Engineer: The target is a HicB-family antitoxin from Lactobacillaceae, or possibly one domain of it. Its sequence is: MKKKFQNVVDAYPVIISYDSNETEYPYFAHIVDLDSDTTGQSLEDVIKMARCAIGDEIIARQDEGLDVPKASRNVQADSKDDIVTYIDINVNKYRATIDNRTVKKTVTIPSYLNELGQEKGINFSEALTNTLREKLNI

The starting antibody Fv is: VH: EVQLQESGPGLVKPSQSLSLTCTVTGYSGARSRMLNWLRQLPGNKLEWMGYILGLDTHLYNPSLKRRISITRDTSKNQFFLQLNSVTTEDTATYYCARGITNNYGRILYWGQGTSVTVSS VL: DIQMTQTTSSLSASLGDRVTISCRASQDIDNYLNWYQQKPDGTVKLLIYYASNLESGVPSRFSGSGSGTDYSLTISNLDQDDIATYFCQQSKRRRLTFGGGTKLEIK

Structure prediction before any mutation:
């Protein structure tokens, strides 16, 4: 039985720095409240990586029973050249994107749809999965 | 209190791989913390080798980047250094060390160091 | 890479003396400069960060100064426990680099 965690929906302050001497990963991100870091190839890439780092750290703390701090406000960077930005996270949505497990569900459908679907070779699991993704906007 | 301890073989033959383990104690959540590997070559030459961050992102010293791999096992709070195709020039004392990022780039916690000799 | 130079490789001084160890960067590092002490047994300890801030637990007889490319560590009232090699390190760039070290000996 899965442990159910309260969702975290917030925007965490991130300090982004740039090092022009680094050609492969010139962007560095520090997530202030979680003391977590990552790098990126571009500003867009480091923002994406920072969101993943926020999600991973919160999940790790939840799984270990540790406190998850609320996002700070009014964070200041150590250098005037650094960028302070806020990066959103929805932790339950993030958990869903990294969970590749398949589960079985028993459902009831009208007999005529079962017969016609089998006759047409419809993959019922795939159809259900696609419909659920659409309804969840994922 | 955060403590780091290097372990691994003290003697490696040329052309083989050097493998070291850093065990971190004194806090949980090591998966998201920066961890550095450094070495001190003969003549007091401290060389930063690379680091690993959360999401297993890493940055390596360009002089080593084709030979070095830094990985971790978060379930054991362990970090690993692998240096391939070693030569006698890789004889050094190896340190693992934890920095506090965006806190002026300082390296606050150092391991005790482990001596590695590369010889026939 | 930013090269760090400590031109003095060793210093000899007496107990109670005041010594100054110099460090020069190949370019402006904007005070992103840290100082470390390596004892003879190989253990390493952070002393000073961001050019002049004293790390917690470090005696106040240690101090740092400088700006731009030129930085100094000063040790006042030299003590037997200060026998060590001292390294500067820049953090202006993520690829950290260290000076060659200055070994301090007590006469």
């Amino acid at each position: 039985m899965k442990k159910k965690f309260q969702n975290v929906v917030d925007a965490y302050p991130v300090i982004i720095s740039y090092d022009s001497n680094e050609t492969e990963y010139p962007y560095f991100a520090h997530i202030v409240d979680l003391d977590s870091d990552t790098t990126g190839q571009s500003l867009e890439d480091v923002i994406k990586m920072a969101r993943c780092a926020i999600g991973d750290e919160i999940i790790a703390r939840q799984d270990e029973g540790l406190d998850v701090p609320k996002a700070s406000r009014n964070v200041q960077a150590d250098s005037k050249d650094d960028i302070v930005t806020y990066i959103d996270i929805n932790v339950n949505k993030y958990r869903a994107t990294i969970d590749n497990r398949t589960v079985k569900k028993t459902v009831t459908i009208p007999s005529y749809l079962n017969e016609l679907g089998q006759e047409k070779g419809i993959n019922f699991s795939e159809a259900l999965t696609n419909t659920l993704r659409e309804k969840l906007n994922i | 209190e955060v403590q780091l301890q290097e372990s691994g073989p003290g003697l490696v033959k040329p052309s083989q791989s050097l493998s070291l383990t850093c065990t971190v104690t004194g806090y949980s959540g090591a998966r998201s913390r920066m961890l550095n590997w450094l070495r001190q070559l003969p003549g007091n030459k401290l060389e930063w080798m690379g680091y690993i961050l959360g999401l297993d992102t890493h940055l390596y010293n360009p002089s080593l980047k084709r030979r070095i791999s830094i990985t971790r096992d978060t379930s054991k709070n362990q970090f690993f250094l692998q240096l391939n195709s070693v030569t006698t020039e890789d004889t050094a004392t190896y340190y693992c060390a934890r920095g506090i990022t965006n806190n002026y780039g300082r390296i606050l916690y150092w391991g005790q160091g482990t001596s590695v000799t590369v010889s026939s | 890479d930013i090269q760090m130079t400590q031109t003095t490789s060793s210093l000899s001084a007496s107990l109670g003396d005041r010594v100054t160890i110099s460090c020069r960067a190949s370019q402006d590092i904007d005070n992103y400069l840290n100082w470390y002490q390596q004892k003879p047994d190989g253990t390493v300890k952070l002393l000073i960060y961001y050019a002049s801030n004293l790390e917690s637990g470090v005696p106040s007889r240690f101090s740092g100064s400088g700006s731009g490319t030129d930085y100094s560590l000063t040790i006042s009232n030299l003590d037997q426990d200060d026998i060590a090699t001292y390294f500067c390190q820049q953090s202006k760039r993520r690829r950290l680099t260290f000076g060659g070290g200055t070994k301090l000996e007590i006469k």

Where does it sit?

Analyst: On an acid-rich surface of strands, helices and loops. All structures and outcomes are computed, with each effect judged by comparing predicted interfaces rather than by measurement. Numbering is sequential along each chain. Antibody residues are labelled heavy or light, and the rest are the target's.

Engineer: Heavy Leu53 rests against target Asp37 and Thr38. What does leucine 53 to isoleucine do?

Analyst: The design ranks lower than the start and has no reliable pose. Branching nearer the backbone may fit poorly in these surroundings.

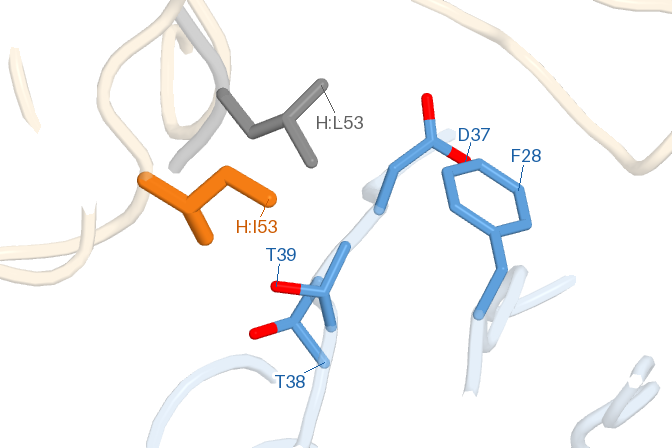
Heavy leucine 53 to isoleucine by target Asp37 and Thr38, with the old side chain gray, the new orange and target residues blue. Here and below, any dashes link polar atoms that lie close in one sampled model; the text follows the consensus of the predictions, so the two can differ.

Engineer: And light arginine 94 to serine? That residue touches Phe28 and hydrogen-bonds to Asp19 and the Pro26 backbone.

Analyst: Predicted binding is much weaker, and the placement is uncertain. Serine probably cannot span those residues.

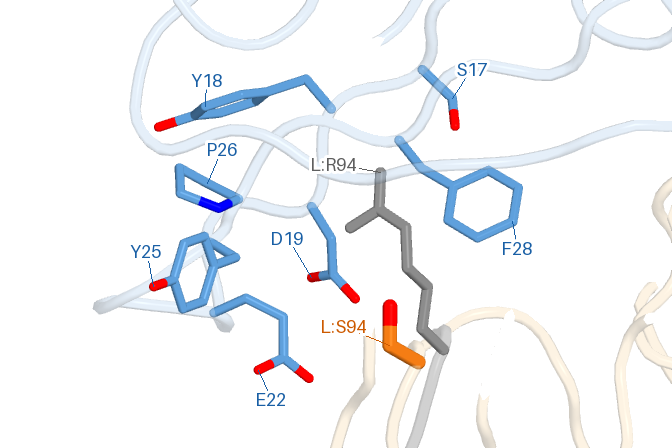
Light arginine 94 to serine, overlaid on the earlier pose, near target Asp19, Pro26 and Phe28.

Engineer: Light Arg95 forms a salt bridge with Glu22. How does arginine 95 to tyrosine fare?

Analyst: It underperforms in silico, without a dependable pose. Losing the charge pair may contribute.

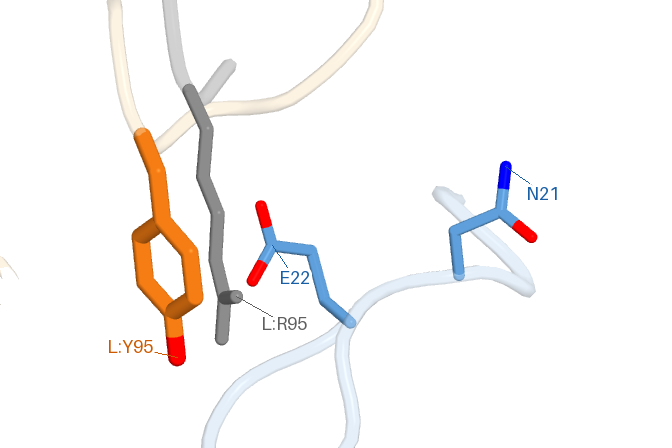
Light arginine 95 to tyrosine near target Asn21 and Glu22.

Engineer: Suppose light arginine 95 to lysine joins heavy glycine 29 to serine and heavy glycine 54 to tyrosine. The glycines graze Glu64 and Asp37, respectively.

Analyst: It ranks about level, so the start remains the current lead. Heavy Tyr54 lies against Thr38, Met49 and Ala53 and hydrogen-bonds to Asp56 and the Cys52 backbone. But heavy Leu55 loses Cys52 and Ala53, and light Lys95 lets go of Glu22. Gains and losses may cancel.

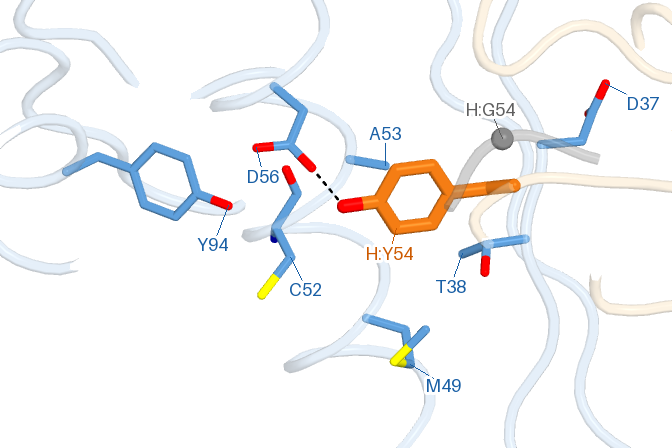
Heavy glycine 54 to tyrosine by target Met49, Cys52 and Asp56.

Engineer: What about heavy leucine 53 to glutamine, light arginine 93 to histidine and light arginine 95 to asparagine? Light Arg93 pairs with Asp19 and touches Asn21.

Analyst: Computed binding goes down sharply, and no pose is convincing. Two salt bridges and a hydrophobic side chain are removed together, so the blame cannot be assigned.

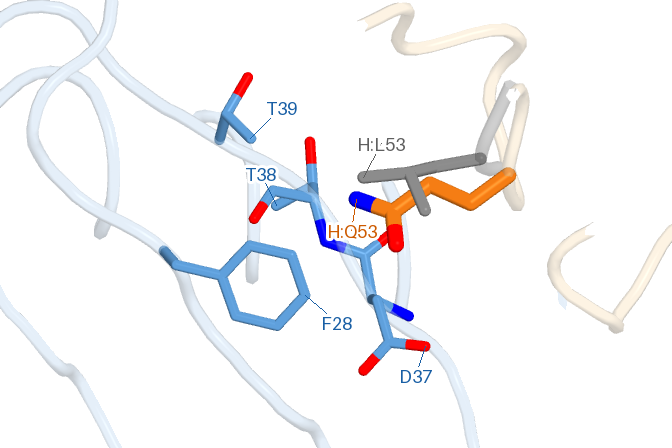
Heavy leucine 53 to glutamine, overlaid on the earlier pose, near target Asp37 and Thr38.

Engineer: And heavy leucine 53 to tryptophan alone, at that Asp37 and Thr38 contact?

Analyst: It ranks far lower, with no trustworthy placement. The double ring is probably too bulky against this strand.

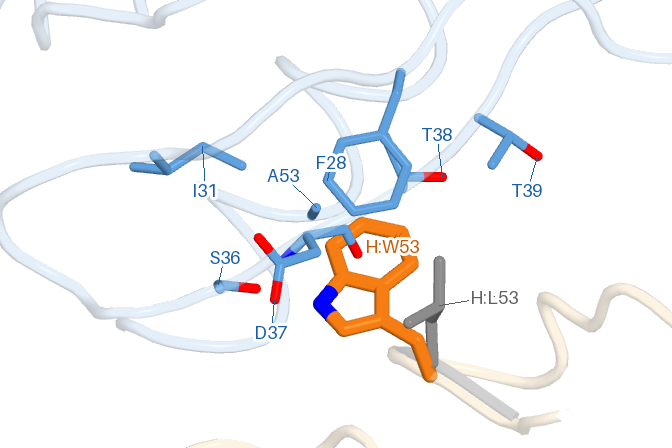
Heavy leucine 53 to tryptophan, overlaid on the earlier pose, near target Phe28, Asp37 and Thr38.

Engineer: Heavy Leu55 lies on the helix at Met49, Cys52, Ala53 and Asp56. What follows from leucine 55 to lysine, with heavy glycine 29 to phenylalanine and light arginine 95 to lysine?

Analyst: The design underperforms badly in silico, its pose unresolved. A charge may suit that largely nonpolar patch poorly, though the substitution is not isolated.

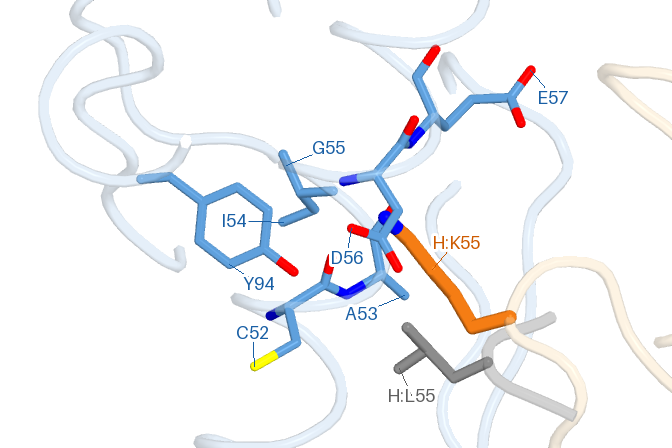
Heavy leucine 55 to lysine, overlaid on the earlier pose, near target Cys52, Ala53 and Asp56.

Engineer: Does light arginine 93 to leucine, at Asp19 and Asn21, change anything?

Analyst: Predicted binding is weaker and the pose doubtful. Leucine cannot pair with Asp19, which likely matters in this design.

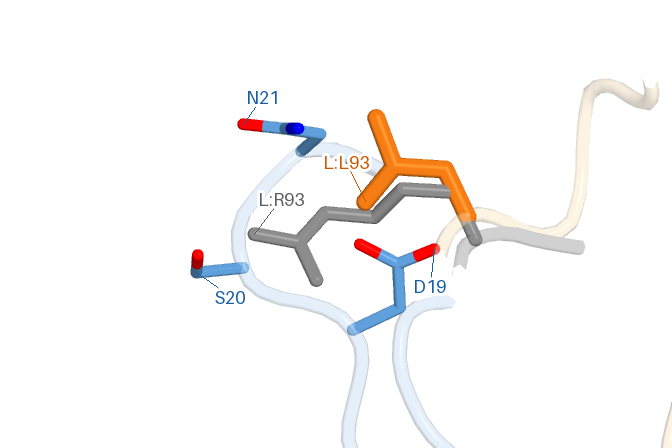
Light arginine 93 to leucine, overlaid on the earlier pose, near target Asp19 and Asn21.

Engineer: Take heavy leucine 55 to histidine, heavy threonine 101 to tyrosine and light arginine 95 to asparagine. The threonine touches Phe28 and hydrogen-bonds to His30 and Asp37.

Analyst: Computed binding is essentially unchanged. Heavy His55 keeps Met49 and Cys52 and hydrogen-bonds to Asp56. Heavy Tyr101 meets Phe28 and His30 without the threonine's hydrogen bonds. Light Asn95 only brushes Glu22, but light Arg94 now contacts it, perhaps compensating.

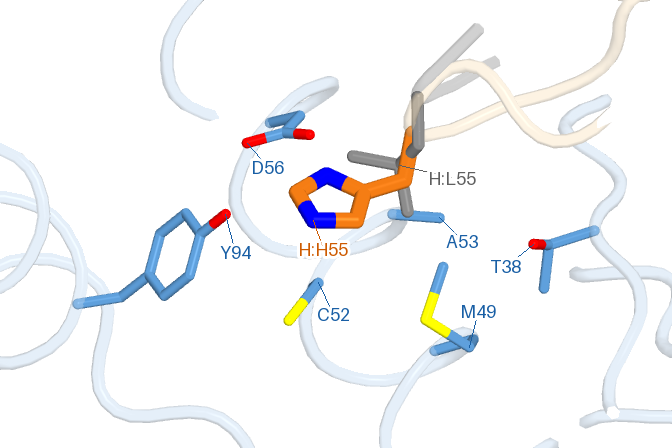
Heavy leucine 55 to histidine by target Met49, Cys52 and Asp56.

Engineer: How about heavy serine 28 to asparagine, heavy leucine 55 to isoleucine and light arginine 95 to tyrosine? The serine skims Glu64 and Leu66.

Analyst: That design ranks much lower and cannot be placed reliably. The tyrosine is unfavorable alone, and isoleucine may also fit the helix poorly.

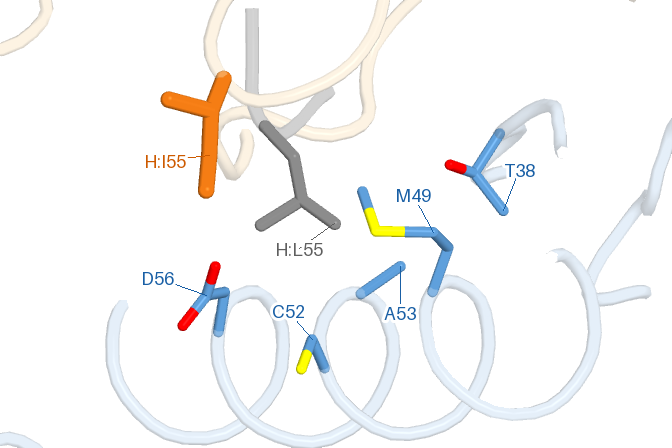
Heavy leucine 55 to isoleucine near target Met49, Cys52 and Ala53.

Engineer: Heavy Leu59 leans on Glu22. What about leucine 59 to valine?

Analyst: Computed binding goes down, with an uncertain pose. Valine may be too short to reach.

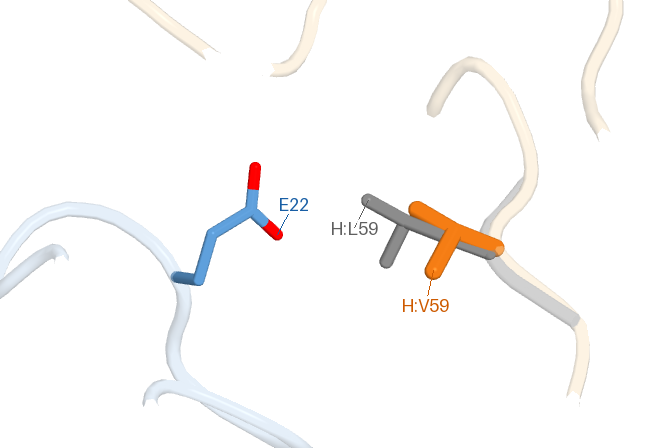
Heavy leucine 59 to valine near target Glu22.

Engineer: Heavy Thr57 just grazes Thr38, Thr39 and Met49. What does threonine 57 to glutamine do?

Analyst: Predicted binding is much stronger, making this the current lead. Heavy Gln57 rests on Thr38 and hydrogen-bonds to it and to the Thr39 backbone. The longer side chain apparently brings its amide within reach of the strand.

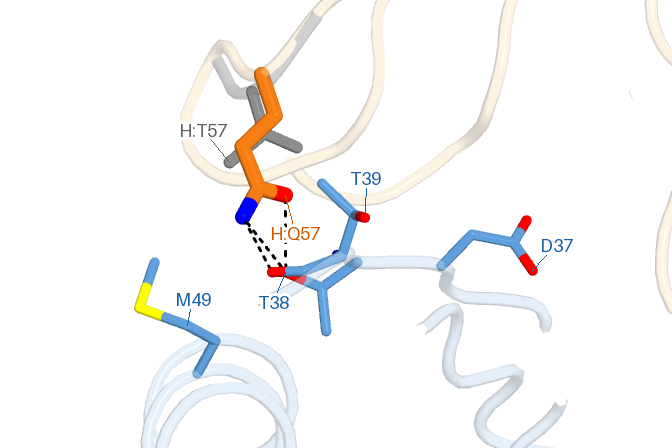
Heavy threonine 57 to glutamine by target Thr38 and Thr39.

Engineer: On that lead, heavy Gly29 has no lasting contact. And glycine 29 to isoleucine?

Analyst: It ranks lower. The isoleucine makes no lasting contact either, while nearby heavy Arg31, Ser32 and Arg33 gain polar ones. The contacts do not explain the drop.

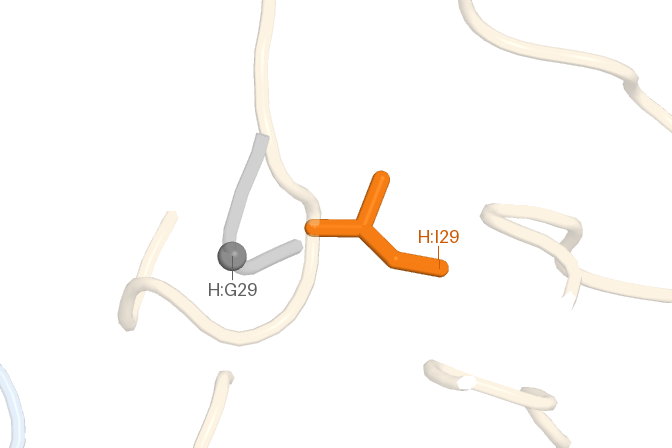
Heavy glycine 29 to isoleucine, with the old binder overlaid on the new pose and no target residue close enough to draw.

Engineer: What of heavy glycine 54 to alanine, where the glycine brushes Asp37?

Analyst: It outperforms the current lead in silico and replaces it. Heavy Ala54 forms a backbone-to-backbone hydrogen bond with Asp37, heavy Thr101 hydrogen-bonds to Asp37 too, and heavy Arg33 pairs with Asp35. Alanine may steady the loop by limiting its flexibility.

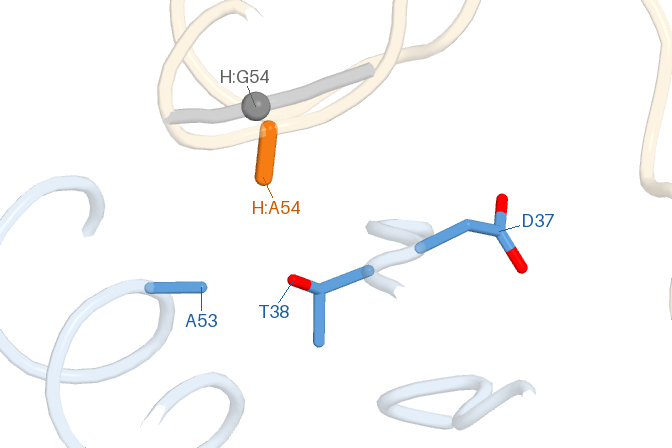
Heavy glycine 54 to alanine by target Asp37, Thr38 and Ala53.

Engineer: Consider heavy tyrosine 27 to asparagine, asparagine 102 to aspartate and tyrosine 104 to aspartate. Heavy Tyr27 has no stable contact, heavy Asn102 touches Ile15 and His30, and heavy Tyr104 rests on Asp78, hydrogen-bonding through its own backbone.

Analyst: Predicted binding is weaker. Heavy Asp102 hardly reaches His30, heavy Asp104 loses Asp78, and heavy Thr101 leaves Phe28. The acidic surface plausibly repels the added negative charges, though no substitution is isolated.

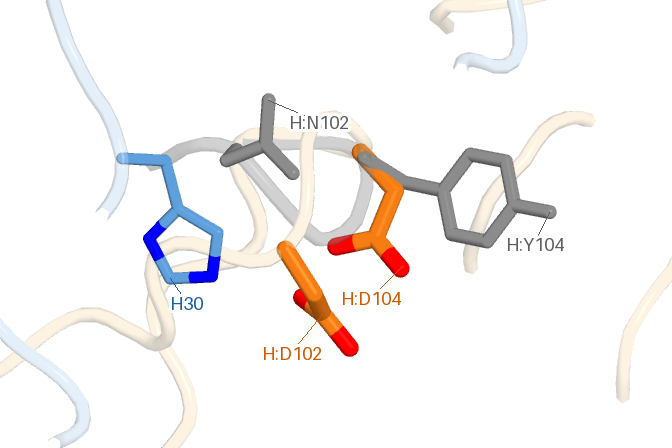
Heavy asparagine 102 to aspartate and tyrosine 104 to aspartate near target His30, with the old binder overlaid on the new pose.

Engineer: And heavy serine 32 to glycine, leucine 53 to isoleucine and glycine 105 to tyrosine? The serine hydrogen-bonds to Glu57, the leucine touches Phe28, Asp37 and Thr38, and the glycine has no stable contact.

Analyst: The design ranks higher and becomes the current lead. Heavy Gly32 bonds backbone to backbone with Asp37, heavy Ile53 keeps Asp37 and Thr38, and heavy Met34 meets Phe28. Heavy Tyr105 makes no lasting contact, and light Arg93 loses its Asp19 salt bridge. The new backbone bond may help, but credit cannot be divided. Isoleucine alone ranks lower on the starting design, so its effect seems to depend on context.

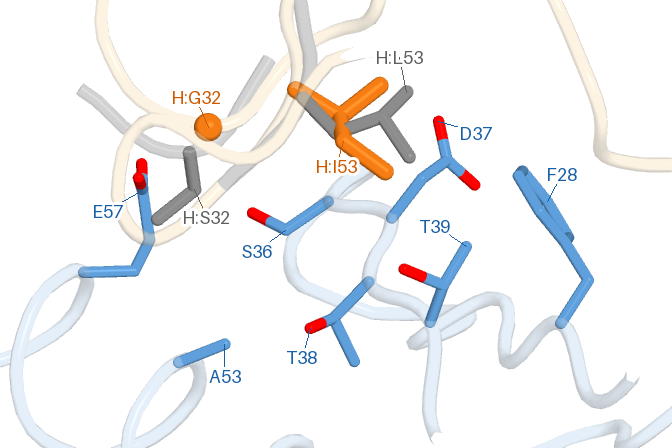
Heavy leucine 53 to isoleucine and serine 32 to glycine by target Phe28, Asp37 and Thr38.

Engineer: What about heavy tyrosine 27 to arginine, tyrosine 51 to arginine and isoleucine 100 to leucine? The tyrosines graze Arg61 and Phe28, respectively, and the isoleucine has no steady partner.

Analyst: Computed binding goes down steeply. The new side chains only skim Leu66, Phe28 and Asp35. Heavy Gly32 loses its Asp37 bond, heavy Met34 leaves Phe28, and heavy Gln57 no longer rests on Thr38. The combination seems to unsettle the central contacts.

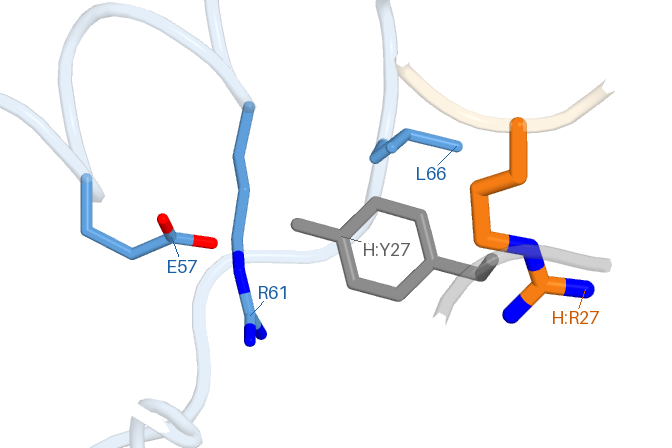
Heavy tyrosine 27 to arginine near target Glu57, Arg61 and Leu66.

Engineer: Which design is best overall?

Analyst: The one carrying heavy Gly32, Ile53, Ala54, Gln57 and Tyr105. It ranks far higher than the start and has a confidently predicted interface. Its sequence is: VH: EVQLQESGPGLVKPSQSLSLTCTVTGYSGARGRMLNWLRQLPGNKLEWMGYIIALDQHLYNPSLKRRISITRDTSKNQFFLQLNSVTTEDTATYYCARGITNNYYRILYWGQGTSVTVSS VL: DIQMTQTTSSLSASLGDRVTISCRASQDIDNYLNWYQQKPDGTVKLLIYYASNLESGVPSRFSGSGSGTDYSLTISNLDQDDIATYFCQQSKRRRLTFGGGTKLEIK

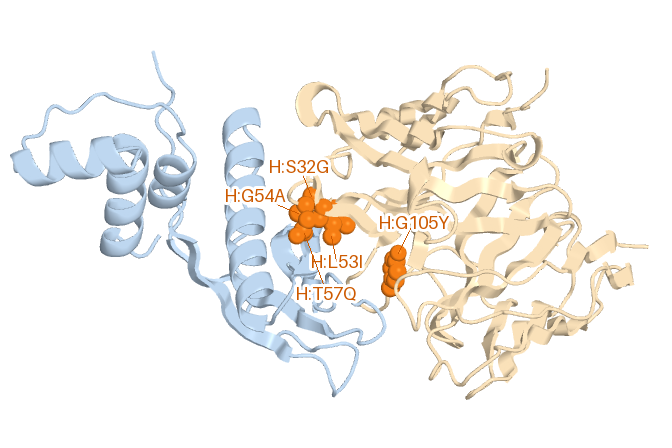
The final complex, with the target pale blue, the binder pale orange and side chains that differ from the start as orange spheres.

Engineer: So what does this target want?

Analyst: The predictions favor hydrogen bonds along target Asp37 to Thr39, from the backbones of small residues at heavy 32 and 54 and from a long amide at heavy 57. They favor mid-sized hydrophobic side chains at heavy 53 on that strand and heavy 55 on the Met49 helix, with leucine's reach at heavy 59. Heavy Met34 and Thr101 cover Phe28, and the threonine also bonds to His30 and Asp37.

Around this center, arginines meet acids: heavy 31 with Glu64, heavy 33 and 98 with Asp35, light 94 with Asp19 and light 95 with Glu22. Light 93 also prefers arginine to leucine in the starting design. The predictions disfavor shortening light 94, tryptophan at heavy 53, isoleucine at heavy 29, tyrosine at light 95 and, less certainly, acids at heavy 102 and 104.